# A nanobody interface on a Vibrionaceae DUF3024 protein

The site on this DUF3024 domain-containing protein from Vibrionaceae posed a mixed chemical problem. Its strands and loops carried aromatic and aliphatic side chains among acidic and basic ones, so a binder had to cover nonpolar surface while leaving charges either paired or in water.

Target sequence: MTFSIEEKSDYEVAIKKLLENRAERAKSNGVDLGYRFKRHSIEIFECHPSELHEAGYFEFKVAKVTFVKTKQHWNIYRITGNLKWVSYRRCPGVVALNDALTVIEQDEDRLFWGVAC

Starting nanobody (VHH): QVQLQESGGGLVQAGGSLRLSCAASGSGFIVLGMGWYRQAPGKEREFVATILSGGGPDYADSVKGRFTISRDNAKNTVYLQMNSLKPEDTAVYYCAVAVVTARSPEDQSLYWGQGTQVTVSS

Co-folded model of the target and the binder:
């Protein structure tokens, strides 16, 4: 089960705004920014140049937001050092996607972004 | 491919300090993050502290304010400064290192050290 085409279109507007707002910081650190939809989640990541990888880059996981249909809100997750998605304790969930993306963009605790701070 | 060398454990009196270190070496990987986990006898391994590449540190509530994690990027080495140690900190401490390898851009792997004993006596 995934987001509909209409849902993805709406969410992509908000996501691209976040990525645009961090684009200069990402570029100055030599990384690109990306996102993908997975089921009812949006994953945000950095693309780091890499000669180790045939694709020329690797992905650094930044954040995951998951829409919870029964509660009509978005859960916010960060990646841990043991490669698990965990709830972001300062702000575990919000009603609006834009609010979740603002929390991730601001990164008050410095727990989301790798080199694009 | 990834080799981990841990050091710094031992026996210490309550209220004392220890400093753990863990160095990652080898080839064919890029370090994403490093951290420390611990396991007391009869318990499951629990999170202590991690530090991601370029990010700030993250701590378990039970150690916040007493333990400090730091990293030397040039040496791929993580340190855990443990102050104000308590008997309940007694455990085997494991270094954990998150890496990416050449397999694919999104594949990540976690490597564990052999563990170092920390014993805090009353």

All structures and binding outcomes here were computed, not measured. Numbering is sequential along each chain rather than by an antibody scheme. Each trial mutated the parent sequence, meaning the best design so far, which changed only when a variant surpassed it.

## The central patch and its flanking loops

In trial 1, the F29I/A98R variant was predicted to engage the target far less strongly than the parent sequence did. In the parent, A98 in CDR3 rested against target L83, while F29 in CDR1 grazed target L52. The variant could not be placed reliably. Arginine may have been too large and polar for the space alanine occupied, although F29I was not tested separately.

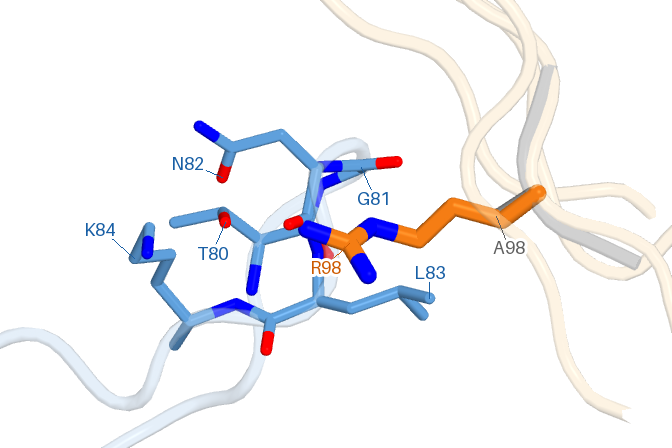
A98R is overlaid on the earlier pose near target G81, N82 and L83, with the old side chain gray, the new one orange and target residues blue. Throughout, dashed lines are the polar contacts of just the one model drawn; the discussion ignores those that don't recur across predictions.

Trial 2 combined G56N and P105L, which outperformed the parent sequence in predicted binding. In CDR2, N56 hydrogen-bonded to the target R110 backbone, as glycine had, and added contact with target L111. In CDR3, L105 kept proline's packing against target Y57 and its main-chain hydrogen bond with target E59. Binder L32 also reached target L83, binder L52 reached target I79, and binder T50 bonded to the target G81 backbone. A closer overall fit plausibly explained the gain, and both mutations were carried forward.

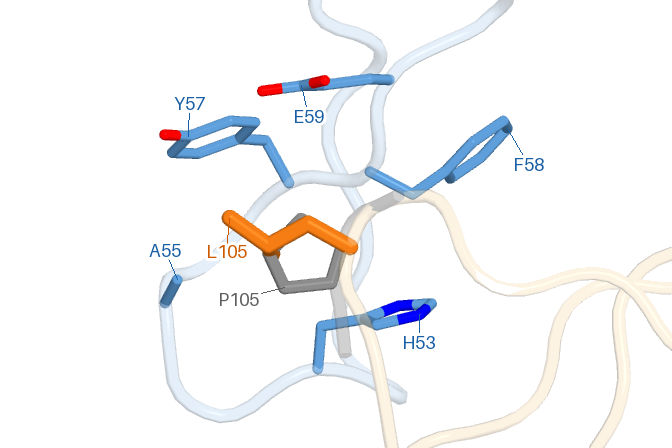
P105L is shown with target H53, A55, Y57, F58 and E59.

With I30F, L32G and L105V in trial 3, predicted binding fell far below that of the parent sequence. Binder I30 had covered target L52 and F58, binder L32 had met target F58 and L83, and binder L105 had lain against target Y57. No dependable pose emerged. Enlarging one nonpolar side chain, deleting another and shortening a third probably spoiled the fit.

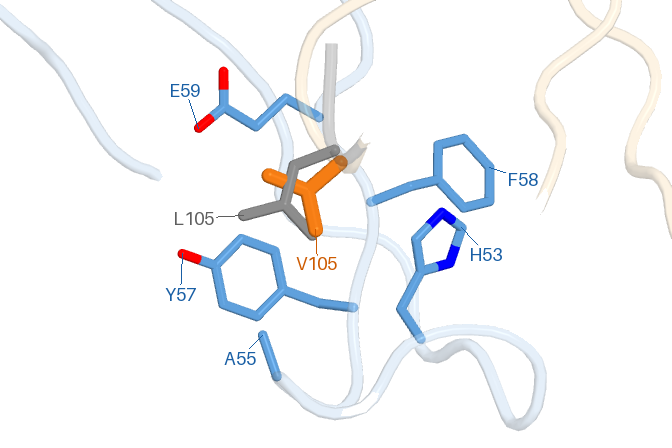
L105V is shown with target H53, A55, Y57, F58 and E59.

## CDR3 along the target strand

Predicted binding after T101I and S104I, in trial 4, was sharply reduced relative to the parent sequence. Both binder positions had made backbone hydrogen bonds to target H53. I101 kept its bond, but I104 only brushed the histidine, and binder N56 lost contact with target L111. Replacing small hydroxyl-bearing residues with isoleucine may have disturbed the loop, though these contact changes hardly explained so large a drop.

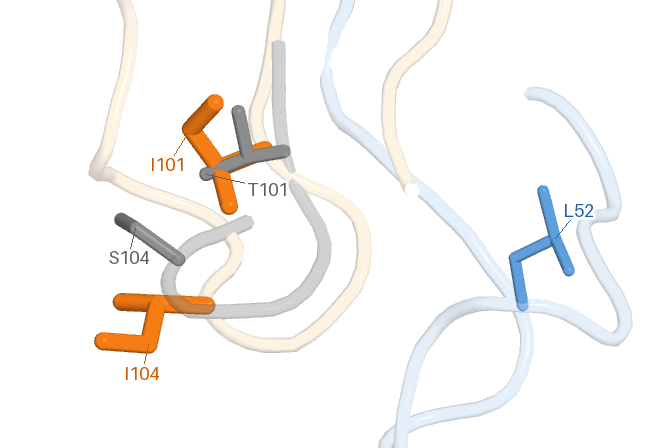
T101I and S104I are shown with target L52.

Against the parent sequence, the G55D/Q108L variant of trial 5 was predicted to be the weaker binder. Binder L108 touched target L83 just as glutamine had, so the more hydrophobic side chain found no new partner. In CDR2, G55 had lacked a steady contact, and D55 merely skimmed target R110 without a salt bridge. Binder L105 gained contact with target E59, but CDR2 lost packing against target I79 and L111, which may have mattered more.

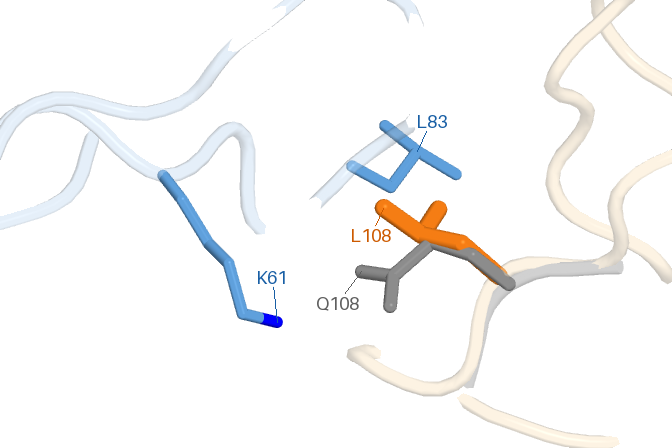
Q108L is shown with target K61 and L83.

Trial 6 introduced T101N and L105W, and the computed result was worse than for the parent sequence. Binder N101 retained the backbone bond to target H53. The tryptophan spread over target H53, Y57, F58 and E59 but gave up the main-chain bond with E59. Although binder Q108 picked up a bond to that backbone, the binder T50 bond to target G81 and the binder N56 contact with target L111 disappeared. Wider local coverage apparently did not offset these losses.

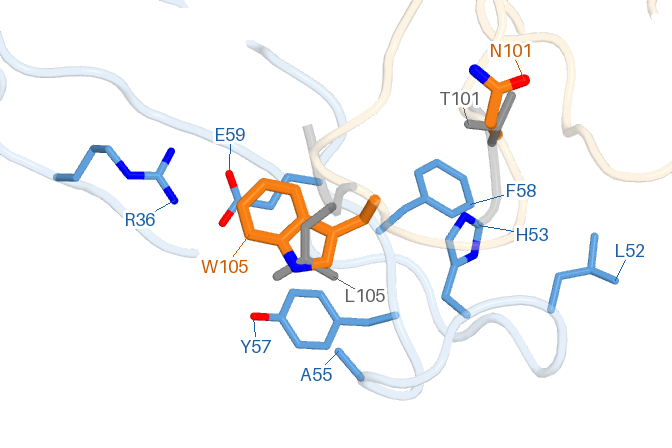
L105W and T101N are shown with target H53, Y57, F58, E59 and their neighbours.

In trial 7, the I30L/L105R variant was modelled as engaging the target far less strongly than the parent sequence did. Binder L30 preserved the contacts with target L52 and F58. Binder R105 kept the main-chain bond, lay along target A55, Y57 and F58, and hydrogen-bonded to that tyrosine. Elsewhere, binder L32 left target L83, binder T50 lost its bond to target G81, and binder N56 left target L111, suggesting that the whole nanobody sat less well.

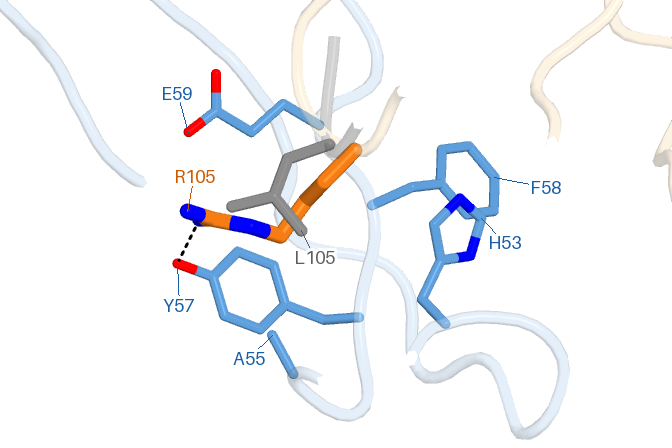
L105R is shown with target H53, A55, Y57, F58 and E59.

Trial 8 paired S104L with E106K and underperformed the parent sequence in the prediction. Binder L104 still made the backbone bond to target H53. Binder E106 had formed salt bridges with target R36 and K38, despite the nearby acidic target residues E43 and E59. Lysine lost those bridges and lay against target E59, with its positive charge close to target R36. Charge reversal was the likelier cause, although it was not isolated.

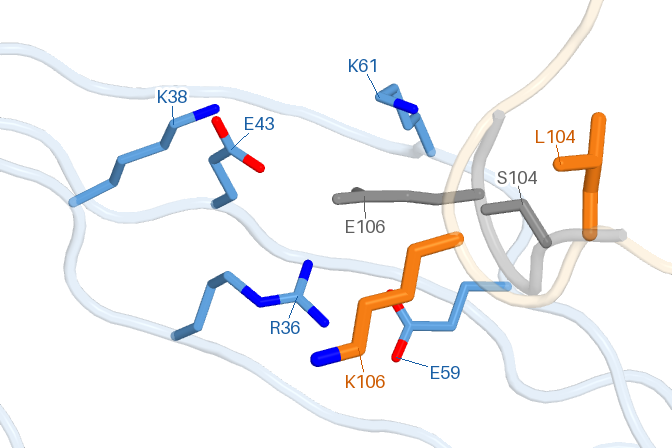
E106K and S104L are shown with target R36, K38, E43, E59 and K61.

## CDR2 and the surface around target F60

With L52F, N56I and D58N in trial 9, the design was predicted to rank far below the parent sequence as a binder. Binder L52 had nestled among target F60, I79, T80 and G81. Binder N56 had bonded to the target R110 backbone, and binder D58 had paired with target R78. The mutations added bulk, removed an amide and neutralised a charge all at once. Without a trustworthy pose, the cause remained unresolved.

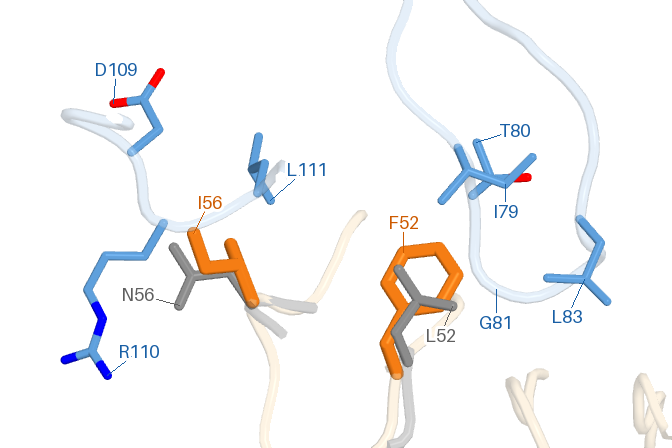
L52F and N56I are overlaid on the earlier pose near target I79, T80, G81, R110 and L111.

Computed binding after G28K and L52I, in trial 10, was reduced relative to the parent sequence. In CDR1, K28 leaned on target L52, which glycine had scarcely reached. Binder I52 kept contact with target F60 but let go of target I79, T80 and G81. Isoleucine branches closer to the backbone than leucine and may have fitted this surface less well. Other contacts shifted too, and a new salt bridge from binder D58 to target R89 did not rescue the variant.

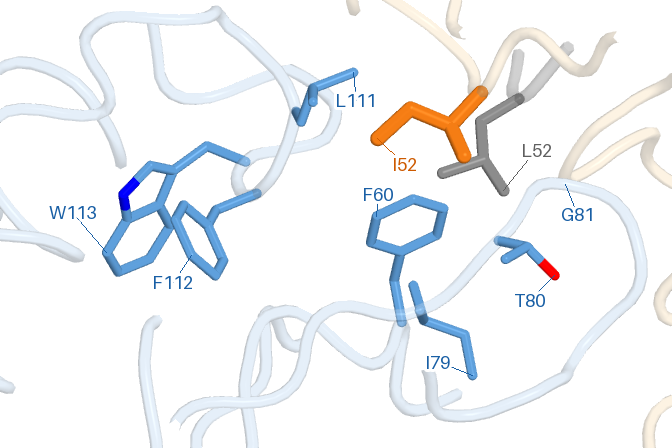
L52I is shown with target F60, I79, T80, G81 and their neighbours.

Against the parent sequence, the S53G/G55R/D107F variant of trial 11 was predicted to be the stronger binder. Where binder G55 had made no steady contact, R55 lay against target L111 and F112 and bonded to the target I79 backbone. Arginine can suit such a surface because its long stem packs while its tip donates hydrogen bonds to carbonyls. Binder position 53 remained a marginal contact, but its neighbour G54 gained a main-chain bond with target G114. Binder position 107 had no steady partner before or after.

The new CDR2 contacts plausibly outweighed the lost hydrogen bonds to target G81 and N82, though no single mutation could be credited. All three were carried forward.

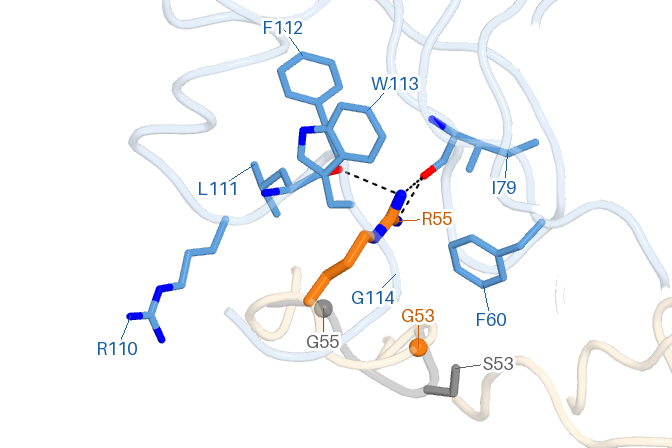
G55R and S53G are shown with target F60, I79, L111, F112, W113 and G114.

## The loop around target H53

Trial 12 introduced I30M and L105G, and predicted binding was worse than for the parent sequence. Binder M30 held on to target F58 but lost target L52. Binder L105 had covered target H53, A55 and Y57 and bonded with the target E59 backbone, whereas glycine only grazed the histidine. The adjacent binder E106 also lost its salt bridges, consistent with this stretch of CDR3 loosening.

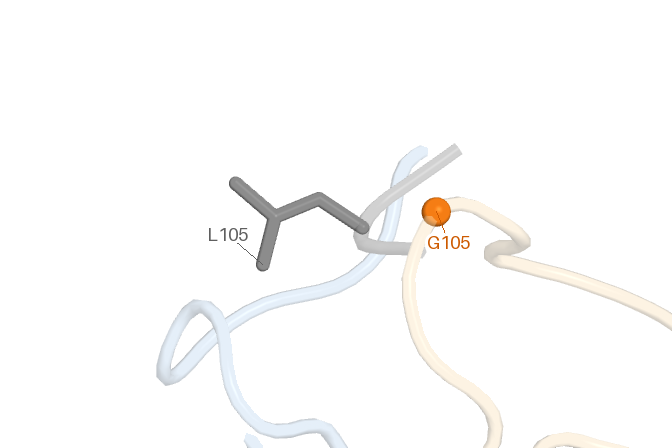
L105G is shown with the old binder overlaid on the new pose and no target residue near enough to draw.

In trial 13, the A102G/S104A variant was predicted to engage the target more strongly than the parent sequence did. Binder G102 traded alanine's packing against target L52 for glancing contact with target L52 and H53. Binder A104 made a backbone bond to target H53, which serine had only brushed in this parent, while binder T101 lost its own. Binder L52 regained target G81, and binder R55 lost its bond to target I79. These exchanges did not clearly explain the gain, though smaller residues may have eased the CDR3 turn. Both mutations were carried forward.

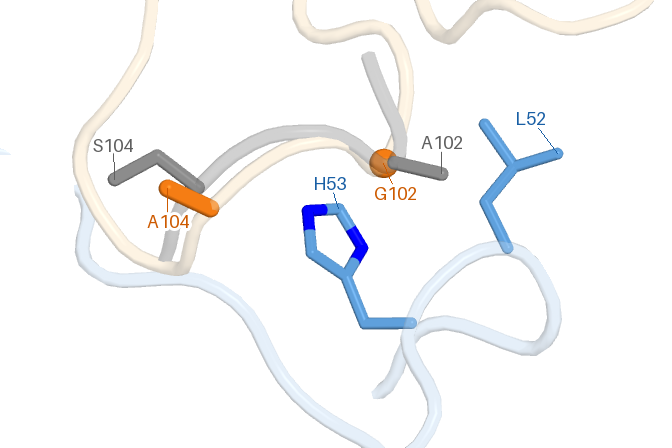
A102G and S104A are shown with target L52 and H53.

## The backbone around target G114 and G81

Trial 14 combined G54D and R103Y, which underperformed the parent sequence in modelled binding. Binder D54 kept the main-chain bond with target G114, added hydrogen bonds with target R110 and A116, and touched target V115. Neither residue at binder position 103 contacted the target steadily. The contacts did not explain the decline, which might have reflected lost glycine flexibility or the cost of partly burying a charge.

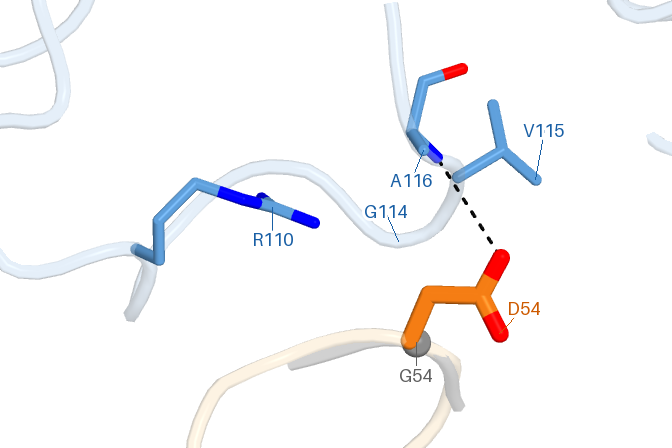
G54D is shown with target R110, G114, V115 and A116.

With G33L and R103Y in trial 15, expected binding ranked far below that of the parent sequence. Binder G33 in CDR1 had made no steady contact, whereas L33 pressed against target G81. Binder Y103 only skimmed target H53. Binder Y37 and R55 gained contacts, but binder L52 lost target G81, binder L105 lost target Y57, and binder Q108 lost its bond to target E59. The added leucine may have acted as a wedge.

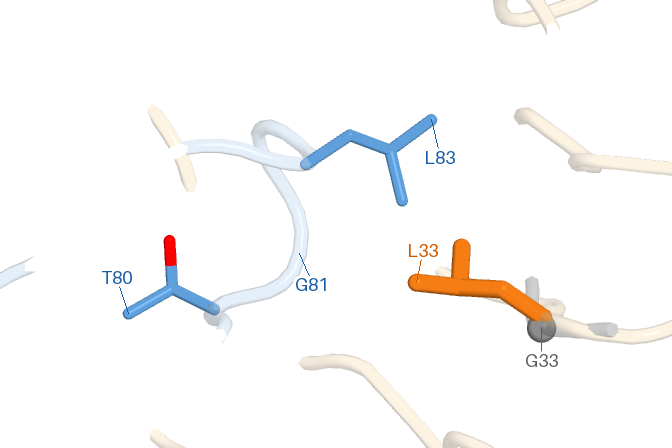
G33L is shown with target T80, G81 and L83.

Predicted binding after G33L, G54D and R103Y, in trial 16, was greatly reduced relative to the parent sequence. Binder D54 added contacts with target R110 and V115, and binder Y103 grazed target L52. Binder L33 again replaced binder L52 against target G81, while binder L105 lost its packing against target Y57 and E59. This variant differed from that of trial 14 only by G33L, which implicated that mutation in the steeper fall.

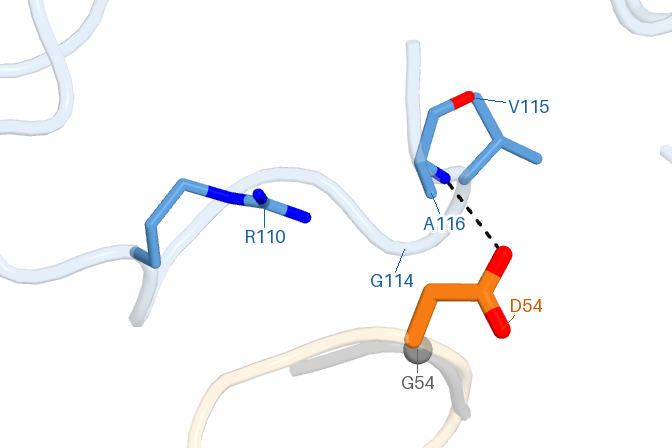
G54D is shown in the triple mutant with target R110, G114, V115 and A116.

## The interface as a whole

The best design came from trial 13 and carried S53G, G55R, G56N, A102G, S104A, P105L and D107F. It was predicted to bind far better than the starting nanobody, with moderate confidence in the modelled interface.

Final sequence: QVQLQESGGGLVQAGGSLRLSCAASGSGFIVLGMGWYRQAPGKEREFVATILGGRNPDYADSVKGRFTISRDNAKNTVYLQMNSLKPEDTAVYYCAVAVVTGRALEFQSLYWGQGTQVTVSS

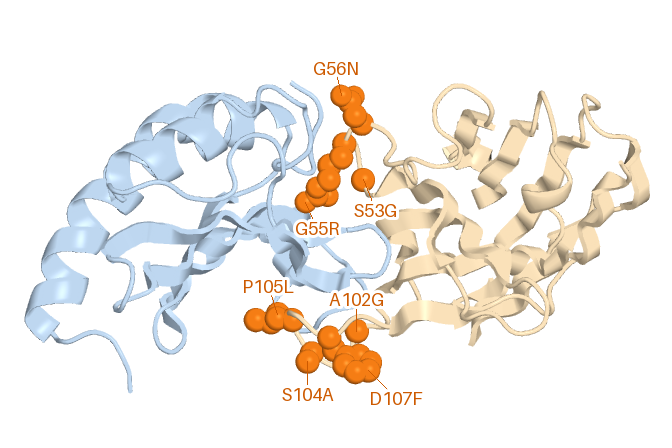
The final complex is shown with the target pale blue, the binder pale orange and side chains that differ from the start as orange spheres.

The predictions favored medium-sized aliphatic side chains over the target's nonpolar surface: binder I30, L32 and V100 around target F58, binder L52 against target F60, I79 and G81, and binder L105 against target Y57 with its main-chain bond to target E59 intact. In CDR2, they favored R55 and N56, polar side chains able both to pack and to hydrogen-bond along the target loop from D109 to G114. Acidic binder residues met the basic patches, with D58 at target R78, D61 at target R89, and E106 at target K38 and K61.

Small residues were favored at binder positions 33, 53, 54, 98, 102 and 104. The predictions argued against bulk near target G81 and L83, charge reversal at binder 106, and stripping side chains from the nonpolar contacts. Because mutations came in groups, these preferences remained inferences, with the case against G33L the best supported. Extra contacts at one residue were a poor guide to predicted binding unless the rest of the interface was considered too.